The starting design is a nanobody of 124 residues, numbered here sequentially along the chain. Its target is a DUF732 domain-containing protein from Mycobacteriaceae. The structures and the binding outcomes described below were all computed, not measured.

Target sequence: MCLALGMVCLGGAATAAADDADYLYDLSNAGIGGPPDQLLQVGRGTCGRPRDASIAEISQSTALAEGDAAFLYDSAARFLCQ

Starting nanobody: QVKLEESGGGLVQAGGSLRLSCAASERTSSIYVMAWFRQAPGAEREFVAVISWREDYTYYADSVKGRFTISRDNAKVTVYLQMNNLKREDTAVYFCAVAVRSPFWSPGKNYDYWGQGTQVTVSS

This is the structural model for those sequences.
Amino acid sequence: MCLALGMVCLGGAATAAADDADYLYDLSNAGIGGPPDQLLQVGRGTCGRPRDASIAEISQSTALAEGDAAFLYDSAARFLCQ
Amino acid sequence: QVKLEESGGGLVQAGGSLRLSCAASERTSSIYVMAWFRQAPGAEREFVAVISWREDYTYYADSVKGRFTISRDNAKVTVYLQMNNLKREDTAVYFCAVAVRSPFWSPGKNYDYWGQGTQVTVSS
């Protein structure tokens, strides 16, 4: 996703598959973990969805505290959702 | 239904070491993670360390990093906390926790079962 001049454009590097590894590493550094496939599925499932509702949904489905669910949402937005 | 039995707590001098153990019942064959928490008088319960049961993942609170080591023995269904270079601020009741329903973990996770706690007191 391109942020320049309010124009929406896609940067190839931001969509690279290596972004999955960056997301998982970001979570690990925050002490958030689980099976990689499931963490990615949860993260990708939040793309384009409202933050507050998604945090509650993540927290309920994963048993993570809301603060940690918020971290996961923000990390997914940064690395997975472009 | 899951029983968690902590042991190894006690009184120790500052700079000393202590090793805590927590054994879980065999009925918890679907363990995902085990963790240690602690609670000092008048304080909120605080995360100490977590270990994944199948992966090689550990995570520590900043306050104990480099001094405490979490480890596990899967055959005994037991988690350990080796505590070195103990300080007065480590004085607390230490609780073992286990997650069996959800494969996800975090410092703030709501764990499924908890032990009764073991007292650690660091003097001087």

In the model, the nanobody sat on the target mainly through CDR3, its longest loop. Phe104 had the broadest contact, packed among the target's Gln38, Leu39, Thr62 and Leu64. Next to it, Pro103 lay on the target's Pro35, and Ser102 hydrogen-bonded to the backbone of Thr62. Trp105 covered the target's Gly33 and Gly34 and paired with Gly33 backbone to backbone. Ser106 and the backbone of Gly108 both hydrogen-bonded to the target's Asp68, Pro107 rested on Gly31, and the backbone of Asn110 paired with that of Ala63. CDR2 contributed Tyr59, which packed on the target's Gly31. This design was the first lead.

## First mutant: P103L, W105P and K109Y

With P103L, W105P and K109Y, all in CDR3, the binder likely ranks far below the starting design, which stayed the lead. Pro103 had packed on the target's Pro35, Trp105 had held Gly33 and Gly34, and Lys109 had only grazed the target. The mutant no longer gave a pose that could be trusted. Proline at 105 has no aromatic ring to lay over the glycines, which may have hurt, but the three mutations can't be separated.

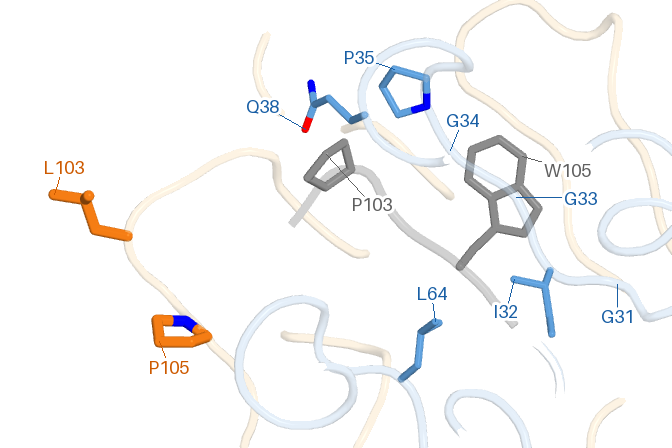
P103L and W105P laid onto the earlier design's pose, near the target's Gly33, Gly34 and Pro35, with old side chains in gray, new ones in orange and target residues in blue. Throughout, dashed lines are the polar contacts of just the one model drawn; some don't hold up in repeat predictions, and the text doesn't count them.

## Second mutant: W53L, S102T and W105Y

In this binder, W53L, S102T and W105Y together are predicted to boost binding, and the mutant became the current lead. Residue 53, in CDR2, had no lasting contact with the target before or after. In CDR3, Thr102 kept serine's hydrogen bond to the backbone of the target's Thr62 and also packed on that residue. Tyr105 held Gly33 and Gly34 just as tryptophan had. The backbone of Gly108 now also paired with that of the target's Ala65. Threonine's extra methyl group probably accounts for the new packing, though not necessarily for the whole gain.

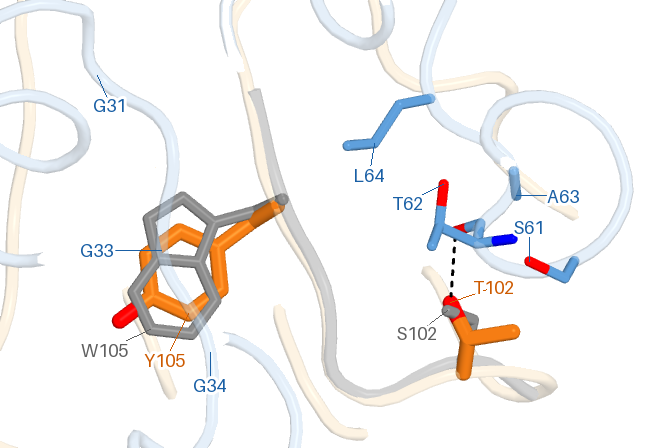
W105Y and S102T, with the target's Gly33, Gly34 and Thr62 among the residues drawn.

## Third mutant: T102S

Here's my read on T102S, which put serine back in CDR3: probably a loss in affinity, so the lead didn't change. Ser102 kept the hydrogen bond to the backbone of the target's Thr62 but lost the packing on it. Phe104 also let go of the target's Val42, and Gly108 lost its pairing with Ala65. Because this mutation stood alone, it suggests that Thr102 supplied at least part of the previous gain, likely through its methyl group.

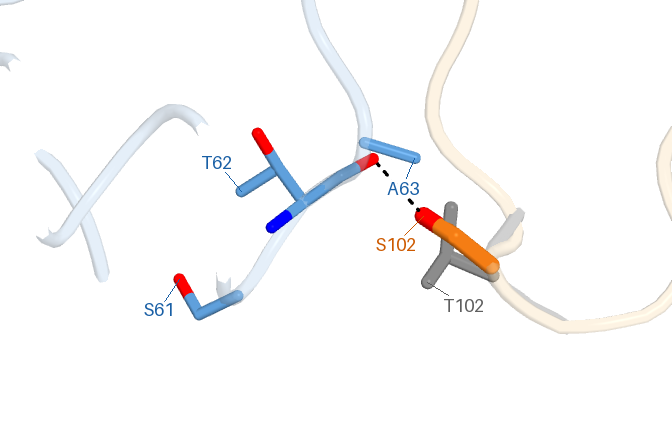
T102S, with the target's Ser61, Thr62 and Ala63.

## Fourth mutant: F104T and Y105H

F104T and Y105H, compared with the current lead, are predicted to reduce affinity for the target drastically, and the lead stood. Both sit at the center of CDR3. Phe104 had filled a largely greasy patch made by the target's Gln38, Leu39, Val42, Thr62 and Leu64, while Tyr105 had covered Gly33 and Gly34. With both replaced, the predicted complex became unreliable. Threonine is much smaller and more polar than phenylalanine, so a poorly filled patch is a plausible cause, but histidine's share is unknown.

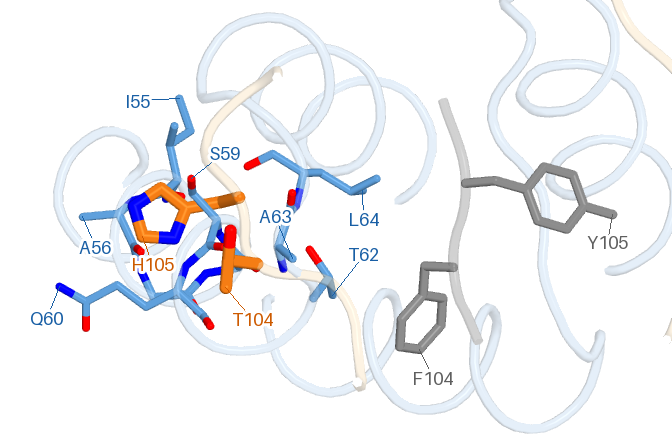
Y105H and F104T laid onto the earlier design's pose, with the target's Thr62, Ala63 and Leu64 among the residues drawn.

## Fifth mutant: F104W, Y105L and K109L

With F104W, Y105L and K109L, the binder likely ranks far below the current lead, which was kept. This time residue 104 remained large and aromatic, yet the model still found no dependable way to dock the nanobody. Tyr105 had packed on the target's Gly33 and Gly34. Lys109 had hydrogen-bonded to the backbone of Thr62 and packed on Ala63. Tryptophan may be too bulky for the space phenylalanine filled, but either leucine could equally be to blame.

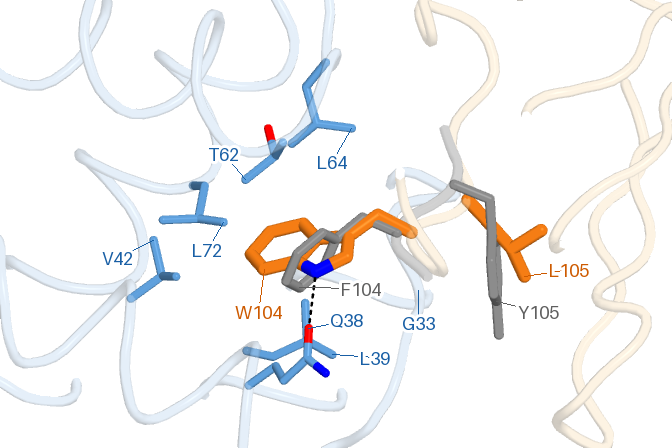
F104W and Y105L, with the target's Gly33, Leu39, Val42 and Leu64 among the residues drawn.

## Sixth mutant: Y59H, Y105K and N110E

In this binder, Y59H, Y105K and N110E together are predicted to reduce binding severely, so the lead carried on unchanged. Tyr59, in CDR2, had packed on the target's Ala30 and Gly31. In CDR3, Tyr105 had covered Gly33 and Gly34, and the backbone of Asn110 had paired with that of Ala63. None of these contacts could be placed with confidence afterward. Lysine swaps an aromatic face for a flexible, charged chain, which probably suits the two glycines poorly, though the other mutations may matter as much.

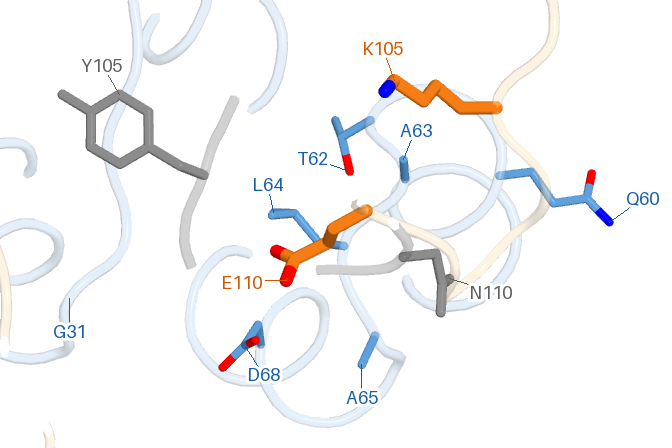
Y105K and N110E laid onto the earlier design's pose, with the target's Gly31, Ala63 and Asp68 among the residues drawn.

## Seventh mutant: K109L

Here's my read on K109L, near the end of CDR3: probably a loss in affinity, leaving the lead in place. Lys109 had hydrogen-bonded to the backbone of the target's Thr62 and packed on Ala63. Leu109 gave up that bond but packed on both Ala63 and Leu64. Thr102 and Asn110 gained contacts with Ala63 as well. More greasy contact therefore didn't translate into a better prediction, and the missing positive charge may be the reason.

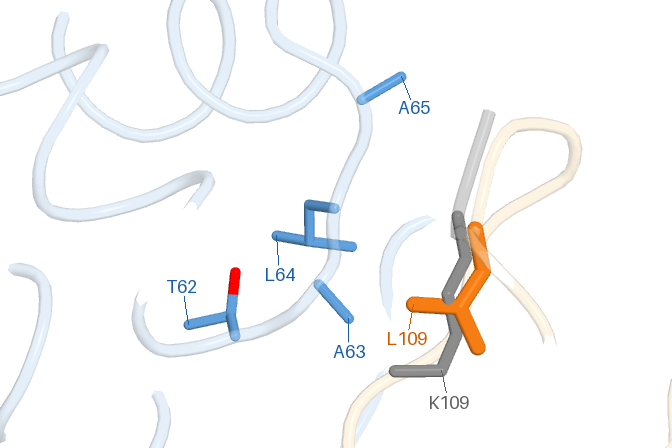
K109L, with the target's Thr62, Ala63, Leu64 and Ala65.

## Eighth mutant: Y105D

Y105D, compared with the current lead, is predicted to reduce affinity for the target by a wide margin, and the lead held. Tyr105 had packed on the target's Gly33 and Gly34 and paired with Gly33 through the backbone. With aspartate there, no trustworthy pose emerged. As the only mutation, it shows how much the prediction depends on this position. Aspartate is small and charged, and it offers no aromatic surface to lay over the glycines, which is the likely problem.

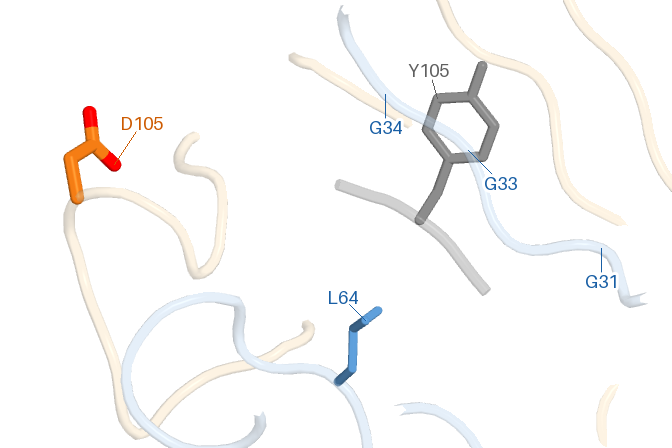
Y105D laid onto the earlier design's pose, with the target's Gly31, Gly33, Gly34 and Leu64.

## Ninth mutant: P103G and Y105W

With P103G and Y105W, the binder likely ranks below the current lead, which stayed as it was. Pro103 had packed on the target's Pro35, whereas Gly103 made only passing contact there. Trp105 kept the backbone pairing with Gly33, but it now packed on Gly31 and Gly33 rather than on Gly33 and Gly34. Gly108 lost its pairing with Ala65. Glycine has no side chain to cover Pro35, which may explain part of the loss; the tryptophan's part can't be told apart.

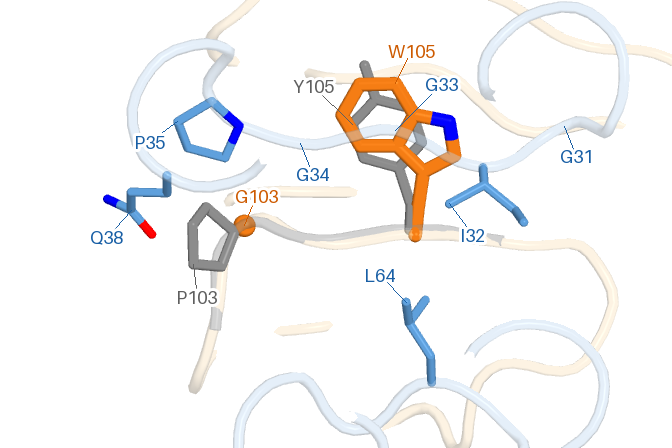
Y105W and P103G, with the target's Gly31, Gly33, Gly34 and Pro35 among the residues drawn.

## Tenth mutant: Y57E and S106K

In this binder, Y57E and S106K together are predicted to reduce binding greatly, so neither was carried forward. Tyr57, in CDR2, had hydrogen-bonded to the backbone of the target's Ser28. Ser106, in CDR3, had packed on Ile32 and Asp68 and hydrogen-bonded to Asp68. The mutant's pose was too uncertain to read. Lysine's charge should in principle suit Asp68, so its length, in a spot that had held a small serine, is the likelier difficulty. Glutamate may have contributed too.

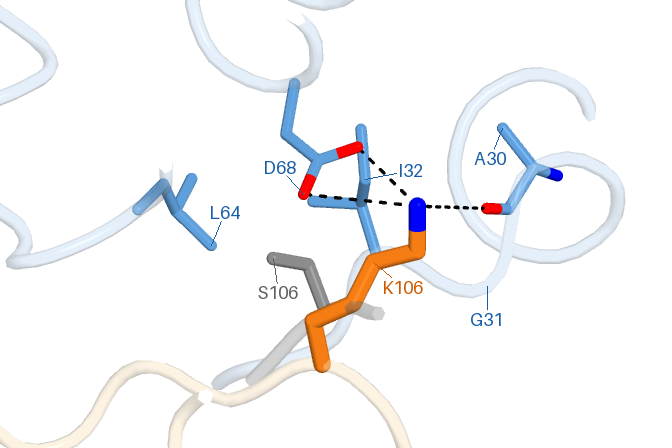
S106K, with the target's Ala30, Gly31, Ile32, Leu64 and Asp68.

## Eleventh mutant: S106Y and N110S

Here's my read on S106Y and N110S, both in CDR3: probably a large loss in affinity, with the lead unchanged. Ser106 had its packing and hydrogen bond at the target's Asp68, and Asn110 had its backbone pairing with Ala63. Neither arrangement survived in a form the model could support. Tyrosine is far bulkier than serine, so crowding beside Ile32 and Asp68 is a reasonable suspicion, but N110S was never tested alone.

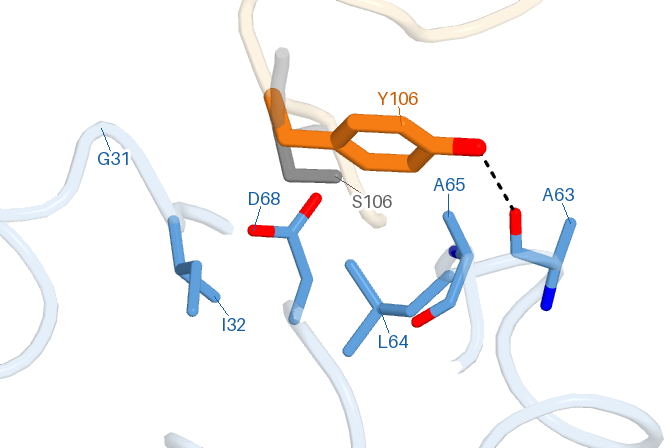
S106Y, with the target's Ile32, Ala63 and Asp68 among the residues drawn.

## Twelfth mutant: Y59F

Y59F, compared with the current lead, is predicted to preserve affinity for the target, and the lead kept its tyrosine. In CDR2, Phe59 packed on the target's Ala30 and Gly31 just as Tyr59 had. The two side chains differ only by a hydroxyl group, so the aromatic ring is probably what counts here.

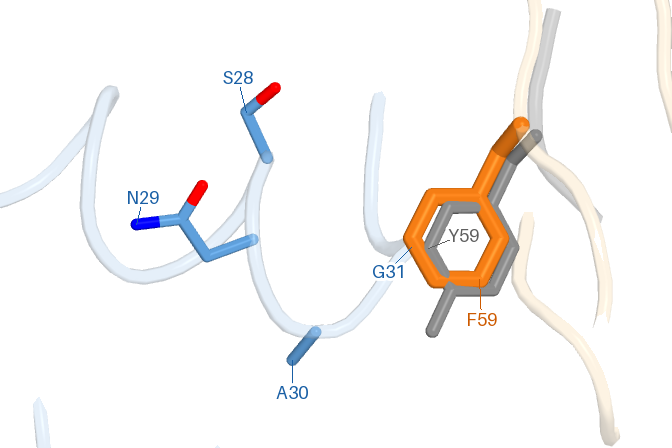
Y59F, with the target's Ser28, Asn29, Ala30 and Gly31.

## Thirteenth mutant: E55R

With E55R, the binder likely ranks below the current lead, which remained in place. Glu55, in CDR2, had sat at the margin, lightly touching the target's Gly34 and Pro35. Arg55 packed properly on Pro35, yet Phe104 lost its contact with Val42. The local gain in contact doesn't explain the loss. Reversing the charge may have been unfavorable, but the contacts don't show how.

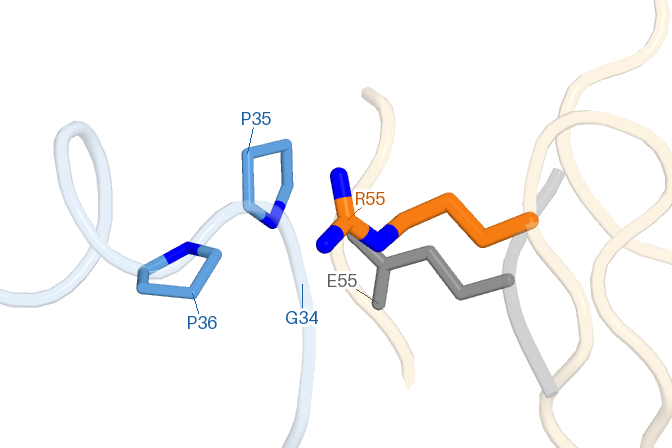
E55R, with the target's Gly34, Pro35 and Pro36.

## Fourteenth mutant: Y57H and K109R

In this binder, Y57H and K109R together are predicted to boost binding strongly, and the mutant became the new current lead. The contacts alone wouldn't have suggested it. His57, in CDR2, lost tyrosine's hydrogen bond to the backbone of the target's Ser28. Arg109, in CDR3, kept the packing on Ala63 but not lysine's hydrogen bond to the backbone of Thr62, and Tyr105 no longer packed on Gly34. Arginine does preserve the positive charge at 109, which may help, but the gain can't be divided between the two mutations.

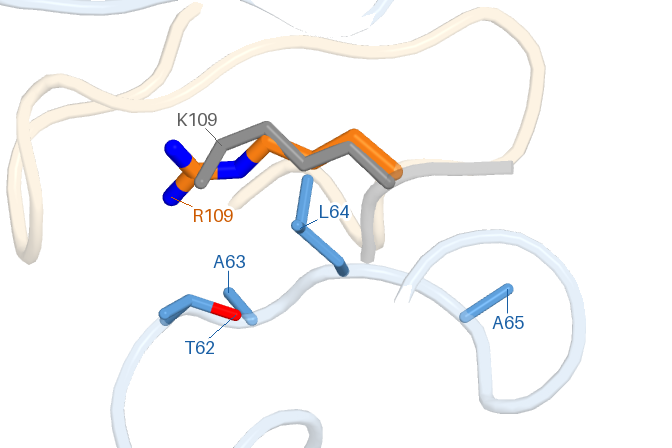
K109R, with the target's Thr62, Ala63, Leu64 and Ala65.

## Fifteenth mutant: P103A and Y105F

Here's my read on P103A and Y105F, both in the middle of CDR3: probably a loss in affinity, so the lead stayed. Ala103 still packed on the target's Pro35. Phe105 kept the backbone pairing with Gly33 and packed on both Gly33 and Gly34, where Tyr105 had been packing on Gly33 alone. These contacts look at least as good as before, so they don't account for the result. Alanine's smaller surface or the missing tyrosine hydroxyl might.

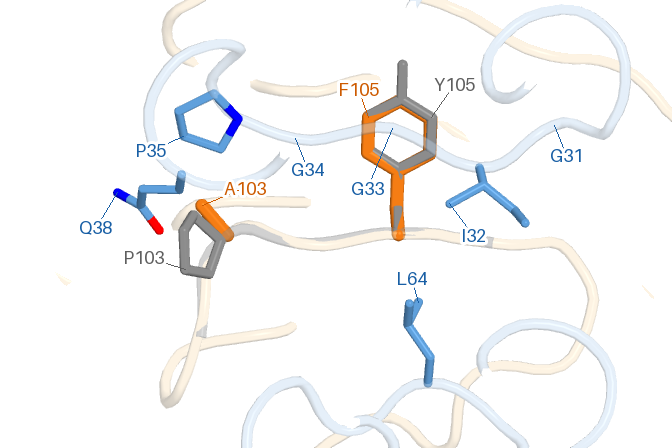
Y105F and P103A, with the target's Gly33, Gly34 and Pro35 among the residues drawn.

## Sixteenth mutant: V33A

V33A, compared with the current lead, is predicted to enhance affinity for the target, and it was carried forward into a new lead. Residue 33, in CDR1, didn't touch the target in either version. The visible change came in CDR2, where His57 now packed on the target's Ser28 and hydrogen-bonded to both its backbone and its side chain. Any benefit must therefore be indirect. Alanine is smaller than valine and may have let the binder's loops settle differently, but that is a guess.

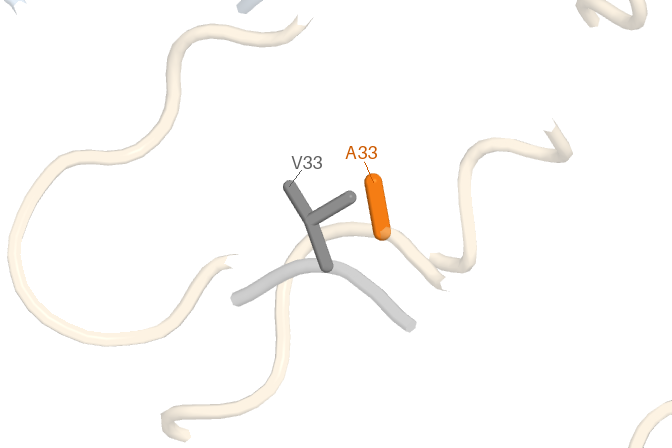
V33A, at a position with no target residue close enough to be drawn.

## Seventeenth mutant: Y105Q, P107R and N110D

With Y105Q, P107R and N110D, the binder likely ranks far below the current lead, which was retained. All three lie in CDR3. Tyr105 had covered the target's Gly33 and Gly34, Pro107 had packed on Gly31, and the backbone of Asn110 had paired with that of Ala63. After the mutations, the placement of the nanobody was no longer believable. Glutamine lacks the aromatic ring that had lain on the glycines, which may be one cause among several.

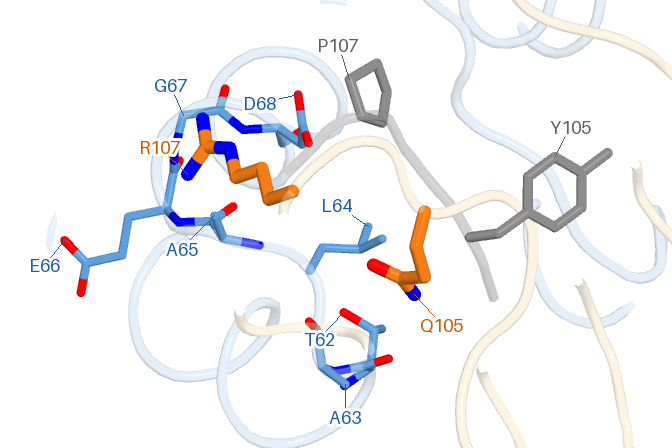
Y105Q and P107R laid onto the earlier design's pose, with the target's Ala63, Leu64, Ala65 and Asp68 among the residues drawn.

## Eighteenth mutant: Y59P, T102S and P103K

In this binder, Y59P, T102S and P103K together are predicted to reduce binding, and the lead was left alone. Pro59, in CDR2, packed on the target's Gly31 but no longer on Ala30. In CDR3, Ser102 kept both its hydrogen bond to the backbone of Thr62 and its packing there, and Lys103 still packed on Pro35. Arg109 lost its contact with Leu64. The loss of the aromatic ring at 59 may have counted, but the mutant can't show which change mattered most.

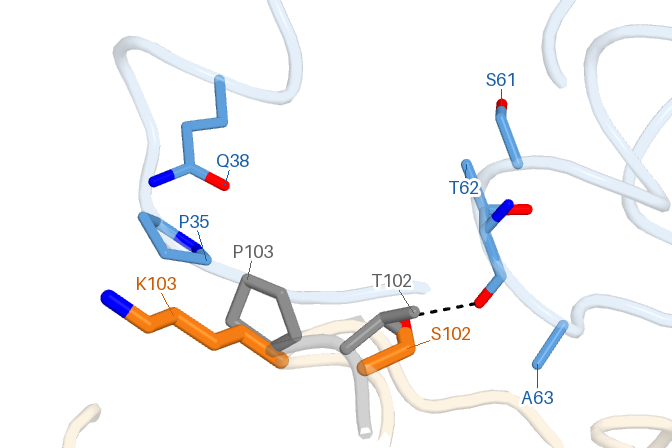
P103K and T102S, with the target's Pro35, Gln38, Ser61, Thr62 and Ala63.

## Nineteenth mutant: E55D

Here's my read on E55D, in CDR2: probably no real difference, so the lead kept its glutamate. Asp55 lost the packing on the target's Gly34, and His57 gave up several of its contacts around Ser28 and Gly31. In exchange, the neighboring Arg54 hydrogen-bonded to the backbone of Gly34 and packed on Pro35, and Asn110 gained a hydrogen bond to the backbone of Ala63. Aspartate keeps the negative charge, and the gains and losses may roughly cancel.

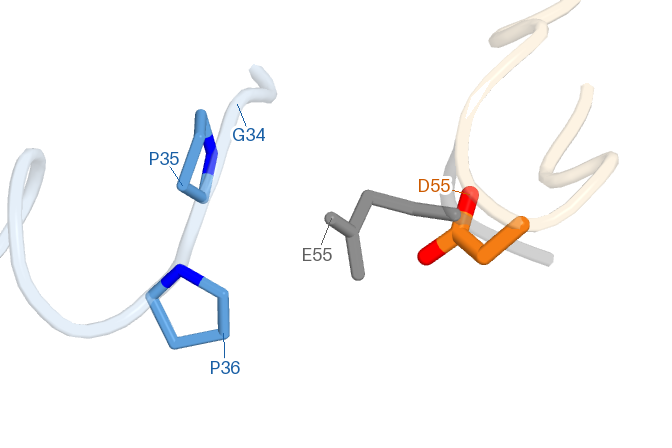
E55D, with the target's Gly34, Pro35 and Pro36.

## The final design

The best design overall was the mutant that added V33A. Relative to the start it carries V33A, W53L, Y57H, S102T, W105Y and K109R, and it is predicted to bind far better.

Final nanobody: QVKLEESGGGLVQAGGSLRLSCAASERTSSIYAMAWFRQAPGAEREFVAVISLREDHTYYADSVKGRFTISRDNAKVTVYLQMNNLKREDTAVYFCAVAVRTPFYSPGRNYDYWGQGTQVTVSS

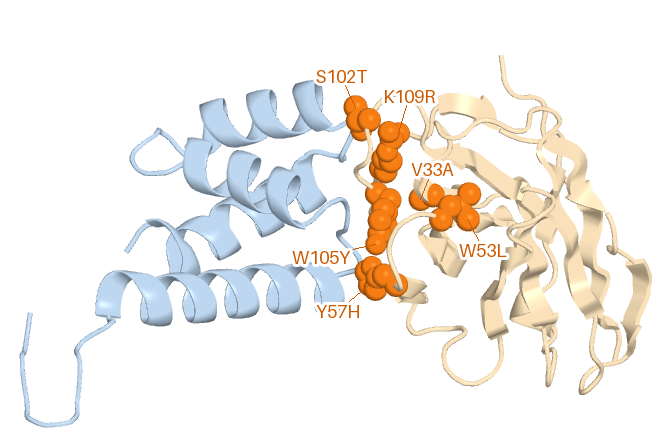
The whole final complex, with the target in pale blue, the binder in pale orange, and the side chains that differ from the start shown as orange spheres.

## What this target wants from a binder

The predictions favor a CDR3 that presses an aromatic, greasy center onto the target and surrounds it with hydrogen bonds. At 104 they favor phenylalanine, set among the target's Gln38, Leu39, Val42, Thr62 and Leu64; threonine and tryptophan both appeared in mutants that fared much worse, though never alone. At 105 they favor an aromatic residue over Gly33 and Gly34. Tyrosine is the safest choice, and aspartate is the clearest thing to avoid.

Around that center, small and compact residues seem to suit the target. Threonine at 102 is favored over serine beside Thr62. Proline at 103 was never bettered against Pro35, and serine at 106 fits next to Asp68, where lysine and tyrosine came with large losses. Pro107 and Asn110 are best left alone, with the caution that they were changed only in company. At 109 a positive charge looks better than leucine, and arginine arrived with a large predicted gain that it shares with His57.

In CDR2, the predictions favor an aromatic ring at 59 against Ala30 and Gly31, with or without the hydroxyl, and an acidic residue rather than arginine at 55. Alanine at 33 is a reminder that a residue away from the interface can matter too. Finally, added contacts were not a dependable guide: K109L and E55R each gained some and were still predicted to bind less well.